# Designing an antibody Fv against a YdhG-like domain-containing protein

Target sequence: MSSTFLTVDEYIDSLSGKAKANATIVRKIIKESAPDAEEGIFYNMPGYKLNGPLVYFASYEKHIGFYPTPSGIETFKRELAIYKSAKGSVQFPLSKPMPLKLISKIVKFRVKDNLRLRVSPS

Starting Fv, numbered sequentially along each chain: VH: EVQLVQSGGDLVQPGGSLRLSCAVSGFTFSEYAMTWVRQAPGRGLEWVSLILPFGITSYADSVKGRFTISRDNSKNTLYLQMNSLRVEDTAVYYCARDDESGPNQIAMDYWGQGTLVTVSS VL: DIQMTQSPSALSASVGDRVTITCQASQDIRTRLNWYQQKPGKAPKLLIYDASKLQTGVPSRFSGGGSGTDFTFTISSLQPEDIATYYCHQTASMPWTFGQGTKVELK

Structure prediction before any mutation:
Amino acid sequence: MSSTFLTVDEYIDSLSGKAKANATIVRKIIKESAPDAEEGIFYNMPGYKLNGPLVYFASYEKHIGFYPTPSGIETFKRELAIYKSAKGSVQFPLSKPMPLKLISKIVKFRVKDNLRLRVSPS
Amino acid sequence: EVQLVQSGGDLVQPGGSLRLSCAVSGFTFSEYAMTWVRQAPGRGLEWVSLILPFGITSYADSVKGRFTISRDNSKNTLYLQMNSLRVEDTAVYYCARDDESGPNQIAMDYWGQGTLVTVSS
Amino acid sequence: DIQMTQSPSALSASVGDRVTITCQASQDIRTRLNWYQQKPGKAPKLLIYDASKLQTGVPSRFSGGGSGTDFTFTISSLQPEDIATYYCHQTASMPWTFGQGTKVELK
């Protein structure tokens, strides 16, 4: 019934077709945009932590769910307007190219937002 | 200090509805996943539902379609709406904070005090 | 679903005794296993996370070990305040599941 994934490699390996290709690319852009983040499986989905929760994503039948938290959604609300979204989530259809530049911008914003407590203005 | 204060427990008849609340303080609620766990009298712990910071939810099969977990980040409150209640839903219900303190690690590090829901005719 | 089986279901021990509880997962969960203590009428309290890591504020007499499918929880020297029911809990796969519990009583 449900598959158990202990690593993101295992999660990606369970996918096929467009879902696998798009999940692989999304994983790559997240890792490039947040090289210091810890990668793992959280709540049965790929997730990234850097001084707390950073971003998550999951592969669904017809889209990639991207979860940059509410601050990530609100900050990029205008650029995300063409996608189906909610307070902390956005859907990227598998029928269209993944918006890699936008994903990178959101992840980098989330990195800065999470690390602000470690870098005090002086 | 982290606190989870629960309310909303009651005696209800089968088929009835009830909403449980869990008011939190001492942490940035909007950044944490939250979980409901229940314990029938004299029995062990059973996971009921969770909600991620981004609104993704998951449910135990025994409650799916009848229970709805939700959160109001502006009020720092977690909810469990329970509809179509059955006698077997009788339990103490706990809310808990999910801690994700490292890769592949999740634990419920803070718990509410529990609230009793009794379903009987 | 991943089934978690605890052993024993109950035990009696004297103050100062070493207490060991085991937990077996129905499939490999690596180290995604937690231990909780629950006293009568109280909420569970997290003691051990990630199989072996001690939660902040938990006395060092508590420890956990194992990986894969076989896990242990140990109280090195039982104290009167350790009388409780102990639960293992896996977070490797939804639905999350608990062991049946182990009731620890004084002799």
């Amino acid at each position: 019934m449900s598959s158990t994934f202990l690593t993101v490699d295992e999660y990606i390996d369970s996918l096929s077709g467009k879902a696998k290709a798009n999940a692989t690319i999304v994983r790559k852009i997240i890792k490039e945009s947040a090289p210091d983040a810890e990668e793992g499986i959280f709540y049965n989905m790929p997730g990234y932590k850097l001084n707390g929760p950073l971003v998550y994503f999951a592969s669904y039948e017809k889209h990639i769910g991207f979860y940059p938290t509410p601050s990530g959604i609100e900050t990029f609300k205008r650029e995300l307007a063409i996608y189906k979204s909610a307070k902390g989530s956005v859907q990227f259809p598998l029928s269209k190219p993944m918006p890699l530049k936008l994903i990178s911008k959101i992840v980098k914003f989330r990195v800065k937002d999470n690390l602000r407590l470690r870098v005090s203005p002086s | 200090e982290v606190q989870l204060v629960q309310s909303g427990g009651d005696l209800v008849q089968p088929g009835g509805s009830l909403r449980l609340s869990c008011a939190v303080s001492g942490f940035t609620f909007s950044e944490y996943a939250m979980t409901w766990v229940r314990q029938a009298p004299g029995r062990g712990l059973e996971w009921v539902s969770l909600i991620l910071p981004f609104g993704i939810t998951s449910y135990a099969d025994s409650v799916k379609g009848r229970f709805t977990i939700s959160r109001d980040n502006s009020k720092n409150t977690l909810y469990l709406q329970m509809n179509s209640l059955r006698v077997e839903d009788t339990a103490v219900y706990y809310c808990a904070r999910d801690d994700e303190s490292g890769p592949n690690q999740i634990a419920m590090d803070y718990w509410g005090q529990g609230t009793l829901v009794t379903v009987s005719s | 679903d991943i089934q978690m089986t605890q052993s024993p279901s109950a035990l009696s021990a004297s103050v100062g005794d070493r207490v060991t509880i085991t937990c077996q997962a129905s499939q490999d969960i690596r180290t995604r296993l937690n231990w909780y203590q629950q006293k009568p009428g109280k909420a569970p309290k997290l003691l051990i996370y990630d199989a072996s890591k001690l939660q902040t504020g938990v006395p060092s007499r508590f420890s956990g070990g194992g990986s894969g499918t076989d896990f242990t929880f140990t109280i090195s020297s039982l104290q009167p305040e350790d009388i409780a029911t102990y639960y293992c809990h896996q977070t490797a796969s939804m639905p999350w599941t608990f062991g049946q519990g182990t009731k620890v009583e004084l002799k």

All structures and outcomes here came from computational prediction, not from experiment.

## Design 1: heavy D98I + light A92G

Heavy Asp98 grazed target Tyr43, and light Ala92 grazed target Thr4, Phe5, Leu6 and Asn44. The double replacement was predicted to bind more tightly and became the incumbent. Ile98 rested against Tyr43, and the Gly92 backbone hydrogen-bonded to Thr4. A hydrophobic side chain plausibly suited the tyrosine ring better than a carboxylate, but neither replacement was tested alone.

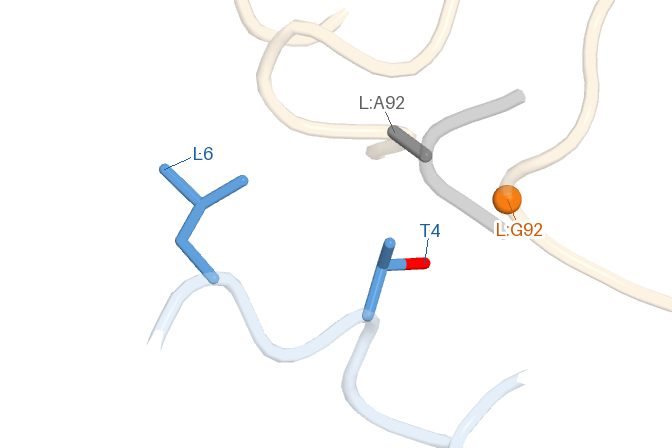
Light A92G near target Thr4 and Leu6, with the old side chain gray, the new one orange and target residues blue. The close-ups each come from a single predicted structure, whose polar contacts are dashed; the text counts only contacts that most of the models share.

## Design 2: heavy T28I

Heavy Thr28, in CDR-H1, had no persistent contact with the target. Predicted binding was essentially unchanged, and the incumbent stayed. Ile28 made no lasting contact either, so its added hydrophobic surface probably went unused.

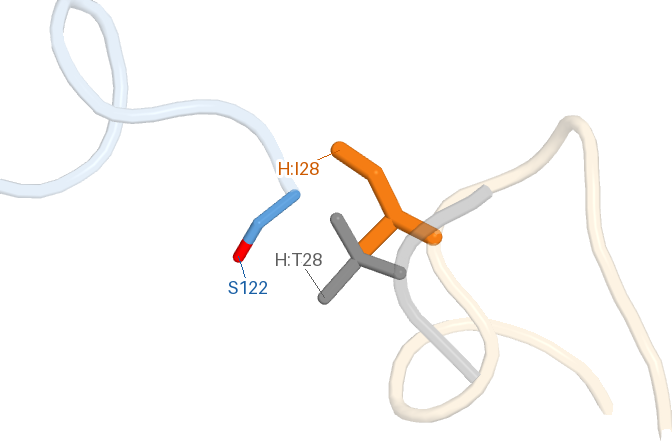
Heavy T28I with target Ser122.

## Design 3: light R32F

Light Arg32 lay against target Thr4 and Leu6 and hydrogen-bonded to the backbone of Phe5 and Ile41. The replacement was predicted to weaken binding and was dropped. Phe32 still touched Thr4 and Leu6, but its ring could not donate hydrogen bonds, which likely explained the loss.

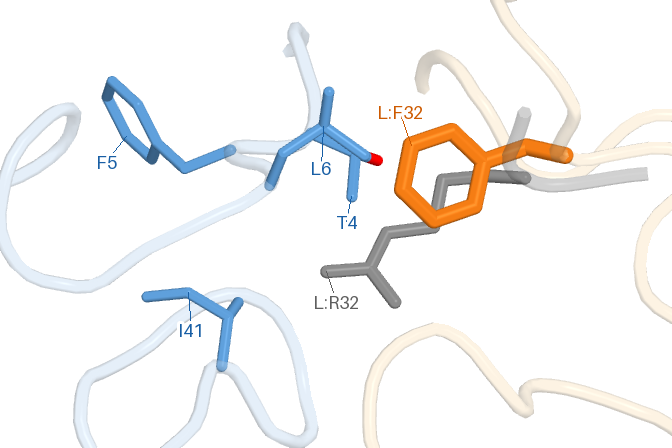
Light R32F among target Thr4, Phe5, Leu6 and Ile41.

## Design 4: heavy I106Q

Heavy Ile106, in CDR-H3, contacted target Phe42 and Tyr43. Glutamine was predicted to stabilize the complex, making this the new incumbent. Gln106 gave up Phe42 but stayed against Tyr43 and hydrogen-bonded to its backbone. The amide apparently satisfied a polar group that isoleucine could only cover.

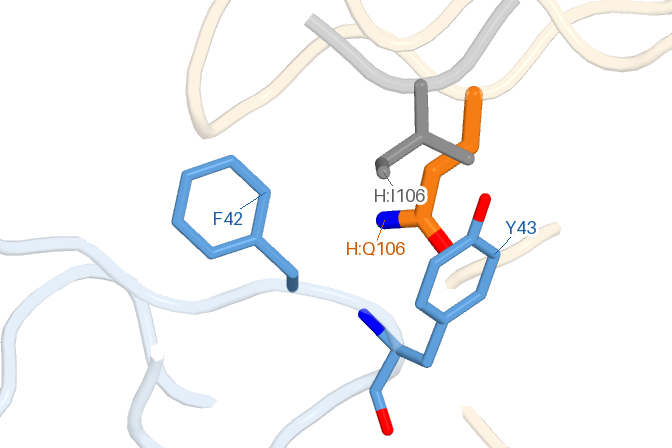
Heavy I106Q beside target Phe42 and Tyr43.

## Design 5: heavy F54L

Heavy Phe54, in CDR-H2, sat against target Tyr56 and Tyr67. The leucine design was predicted to bind more weakly and was set aside. Leu54 touched target Pro53, Val55, Tyr56 and Thr69 but left Tyr67, and heavy Gln106 lost its hydrogen bond. A broad aromatic ring probably fitted these tyrosines better than a branched chain.

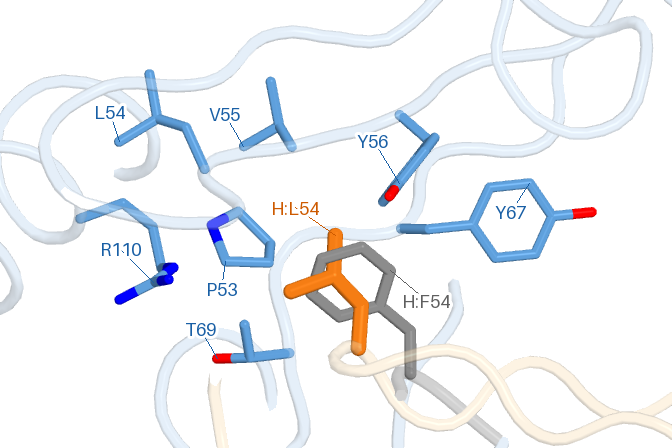
Heavy F54L with target residues including Pro53, Val55, Tyr56, Tyr67 and Thr69.

## Design 6: light G92F

The backbone of light Gly92 hydrogen-bonded to target Thr4. Phenylalanine left predicted binding about level, so glycine was retained. In a shifted pose, Phe92 contacted target Leu6 instead. Heavy Glu31 gained a salt bridge to target Arg118, while heavy Ala33 and Ile98 left Tyr43. Gains and losses may have cancelled.

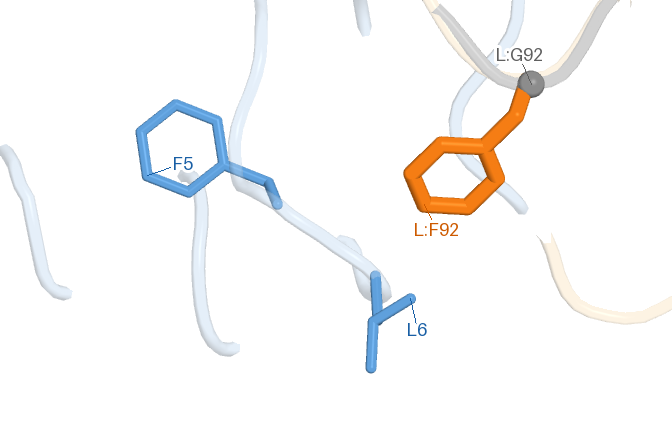
Light G92F near target Phe5 and Leu6, with the old binder superposed on the new pose.

## Design 7: heavy L52P + light R32F

Heavy Leu52 contacted target Tyr43, while light Arg32 touched Thr4 and hydrogen-bonded to the Phe5 backbone. Together the replacements were predicted to destabilize the complex greatly, and both were discarded. The pose moved, with Pro52 still at Tyr43 but Phe32 making no lasting contact. R32F had already been unfavorable alone, and proline may also have strained CDR-H2, though its share was not isolated.

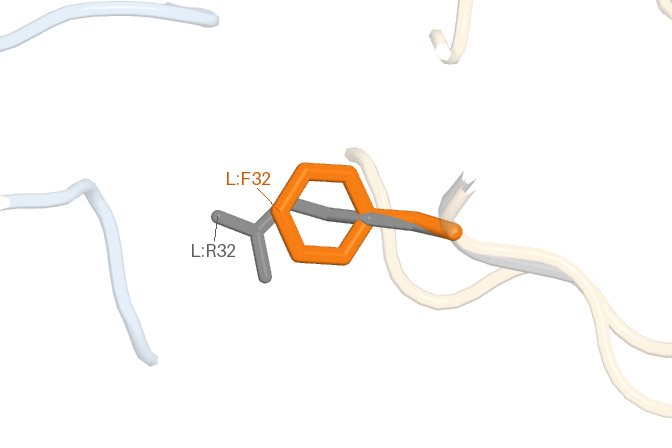
Light R32F, with the old binder superposed on the new pose and no target residue near enough to draw.

## Design 8: heavy L52F

Heavy Leu52, which leaned on target Tyr43, became phenylalanine. Weaker binding was predicted, and the incumbent stood. Phe52 kept that contact, but heavy Gln106 and light Arg30 lost their hydrogen bonds to the target backbone. The larger ring may have disturbed the close fit around Tyr43.

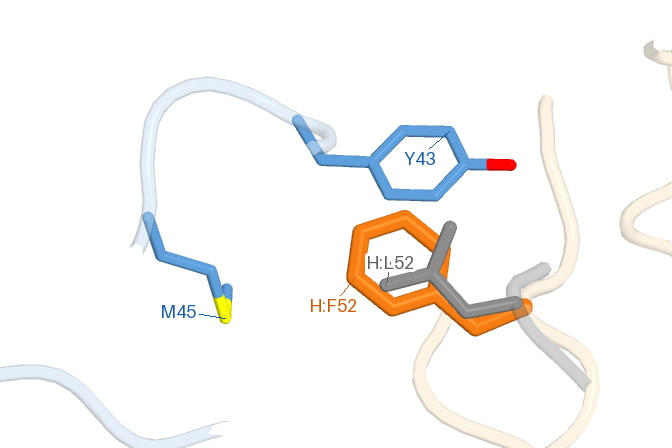
Heavy L52F beside target Tyr43 and Met45.

## Design 9: heavy A33K + L50K + P103V

Heavy Ala33 and Leu50 both met target Tyr43, while heavy Pro103 brushed target Glu38, Gly40, Ile41 and Phe42. This design was predicted to bind far more weakly and was rejected. It could not be placed reliably on the target, so its contacts were unknown. Long, charged lysines might have spoiled the nonpolar seat for Tyr43, but no single replacement could be blamed.

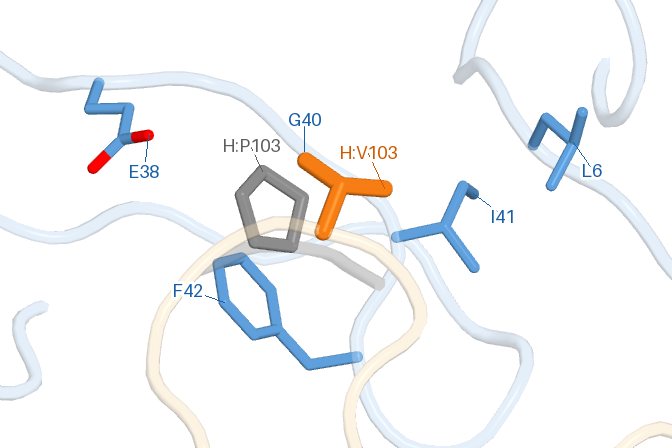
Heavy P103V near target Leu6, Glu38, Gly40, Ile41 and Phe42, with the variant superposed on the earlier design's pose.

## Design 10: heavy N104S + light R30Y

Heavy Asn104 only skimmed target Leu6. Light Arg30 touched Thr4 and Leu6, hydrogen-bonded to the Thr4 backbone and formed a salt bridge with target Glu10. The pair was predicted to weaken binding and was not kept. The pose shifted, Ser104 skimmed Phe42, and Tyr30 retained only Leu6. Losing the charge opposite Glu10 was a plausible cause, although the serine could have contributed.

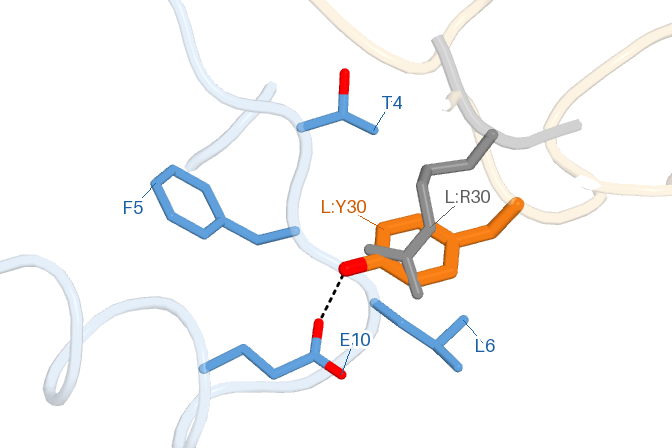
Light R30Y with target Thr4, Phe5, Leu6 and Glu10.

## Design 11: heavy P53Y

Heavy Pro53, in CDR-H2, made no lasting target contact. With tyrosine there, the Fv was predicted to bind more tightly, and it took over as incumbent. Heavy Tyr53 reached target Pro53, Tyr56 and Thr69. The pose shifted, giving heavy Gly102 and Gln105 backbone hydrogen bonds to target Lys49 while heavy Ala33 and Ile98 left Tyr43. The new ring probably helped by covering more of the surface around Tyr56.

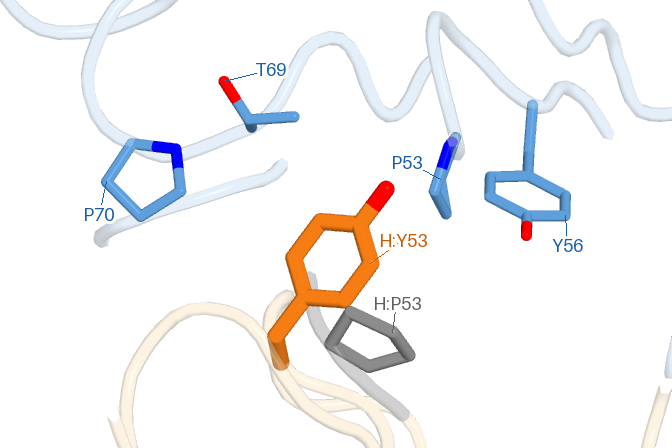
Heavy P53Y near target Pro53, Tyr56, Thr69 and Pro70.

## Design 12: heavy T28I

Heavy Thr28, still without a stable target contact, was again replaced with isoleucine. The prediction showed no appreciable change in binding, and threonine remained. Ile28 also stayed clear of the target, suggesting that this position lay outside the interface in the new pose too.

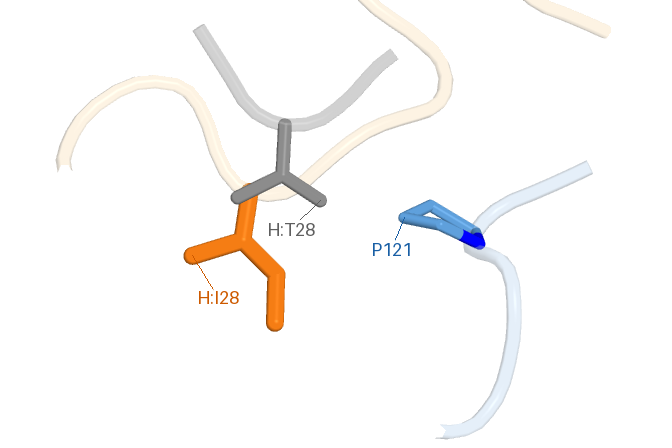
Heavy T28I with target Pro121.

## Design 13: heavy G102S

Heavy Gly102, in CDR-H3, hydrogen-bonded through its backbone to target Lys49. Serine was predicted to destabilize the complex and was not adopted. Ser102 lost that bond and only brushed target Phe42. Glycine permits backbone angles that other residues disfavor, and the loop may have needed that freedom to reach Lys49.

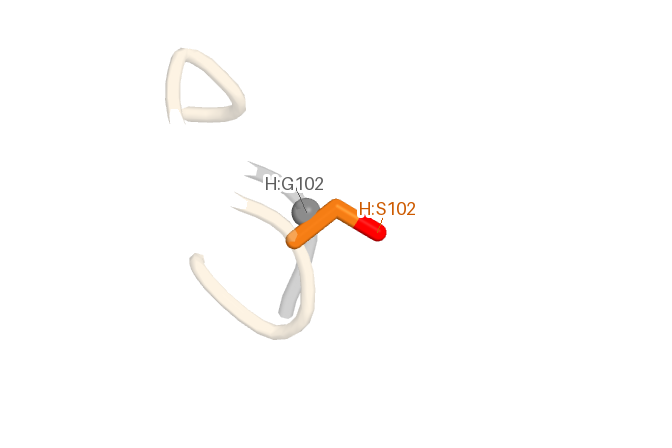
Heavy G102S, with the old binder superposed on the new pose and no target residue near enough to draw.

## Design 14: heavy F54T

Heavy Phe54 now contacted target Met45, Tyr56, Tyr67 and Gly88. Much weaker binding was predicted for threonine, so the incumbent held. The pose changed, and Thr54 kept the tyrosines but lost Met45 and Gly88. Together with the leucine result, this suggested that the site favored a large aromatic surface.

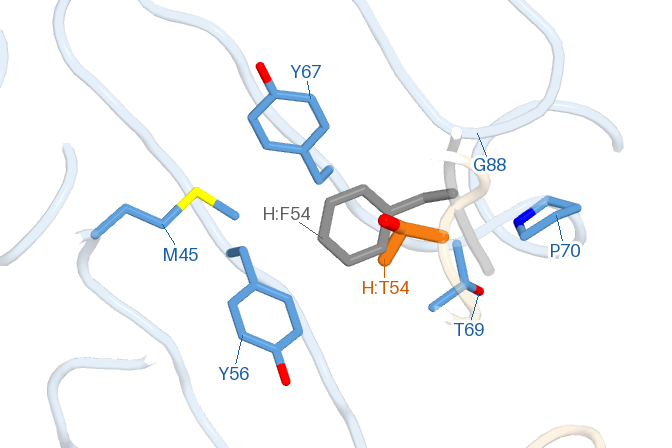
Heavy F54T with target residues including Met45, Tyr56, Tyr67 and Gly88.

## Design 15: heavy I56A

Heavy Ile56 rested against target Met45 and Tyr67. Shortening it to alanine was predicted to weaken binding, and isoleucine stayed. Ala56 had no persistent contact, probably because a methyl group could not reach this hydrophobic patch.

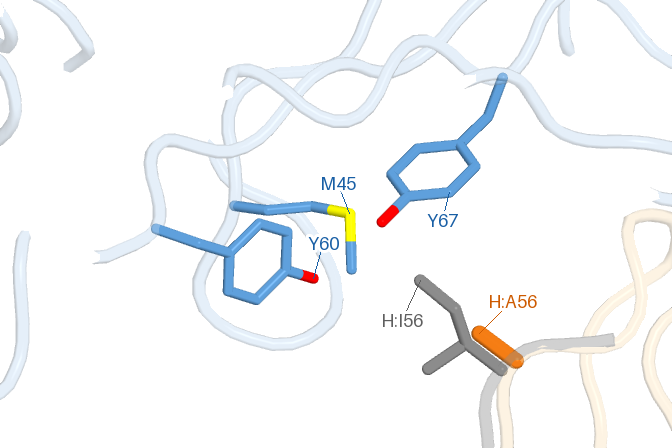
Heavy I56A near target Met45, Tyr60 and Tyr67.

## Design 16: heavy L52Y

Heavy Leu52 still lay against target Tyr43. Tyrosine was predicted to destabilize the complex severely and was discarded. No dependable pose emerged, so contacts could not explain the result. Since phenylalanine had also been unfavorable, the position may have lacked room for an aromatic ring.

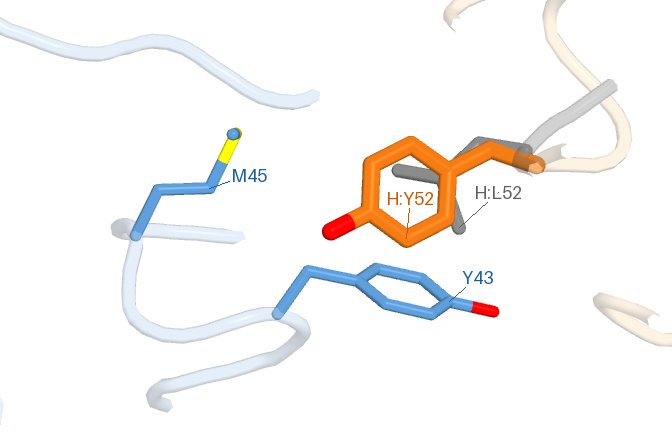
Heavy L52Y beside target Tyr43 and Met45.

## Design 17: heavy I56K + Q105K + light S93V

Heavy Ile56 contacted target Met45 and Tyr67, the heavy Gln105 backbone hydrogen-bonded to Lys49, and light Ser93 touched and hydrogen-bonded to Thr4. The combination was predicted to strengthen binding and became the incumbent. Lys56 still reached Met45, presumably through its long hydrocarbon stem, Lys105 made no lasting contact, and Val93 met target Ser2. In the shifted pose, heavy Ala33 returned to Tyr43, and heavy Glu31 gained target Pro53 and a salt bridge to Arg118. That rearrangement may have supplied the gain, but no replacement could be credited individually.

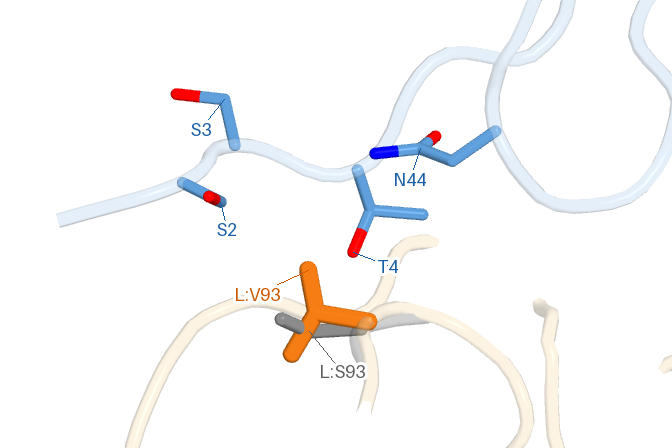
Light S93V near target Ser2, Ser3, Thr4 and Asn44, with the old binder superposed on the new pose.

## The final design

Design 17 was the best overall, with a confidently modelled interface, and was predicted to bind far more tightly than the starting Fv. It carried heavy P53Y + I56K + D98I + Q105K + I106Q and light A92G + S93V.

Final sequence: VH: EVQLVQSGGDLVQPGGSLRLSCAVSGFTFSEYAMTWVRQAPGRGLEWVSLILYFGKTSYADSVKGRFTISRDNSKNTLYLQMNSLRVEDTAVYYCARIDESGPNKQAMDYWGQGTLVTVSS VL: DIQMTQSPSALSASVGDRVTITCQASQDIRTRLNWYQQKPGKAPKLLIYDASKLQTGVPSRFSGGGSGTDFTFTISSLQPEDIATYYCHQTGVMPWTFGQGTKVELK

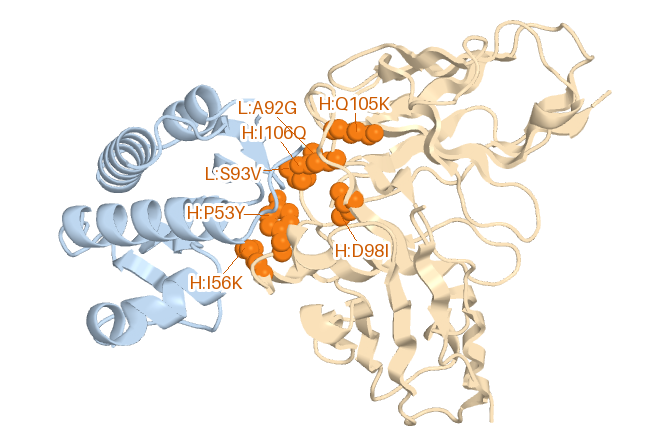
The final complex, with the target pale blue, the binder pale orange and side chains that differ from the start as orange spheres.

## What the predictions favored for this target

Target Tyr43 anchored the modelled interface, surrounded by heavy Ala33, Leu50, Leu52 and Ile98 and light Trp96. The predictions favored a largely nonpolar seat with polar partners alongside: heavy Gln106 bonded to the Tyr43 backbone, while heavy Glu100 hydrogen-bonded to Tyr43 and paired with target Lys49.

Around target Tyr56 and Tyr67, they favored aromatic rings at heavy 53 and 54, with a side chain at heavy 56 long enough to reach Met45. Near the target's N terminus, they favored light Arg32 for backbone hydrogen bonding and, less certainly, light Arg30 opposite Glu10. Heavy Glu31 supplied another charge pair, with target Arg118.

The predictions argued against aromatic rings at heavy 52, smaller side chains at heavy 54 or 56, phenylalanine at light 32 and serine at heavy 102. Lysines at heavy 33 and 50 and proline at heavy 52 were also suspect, although they were tested only in combinations.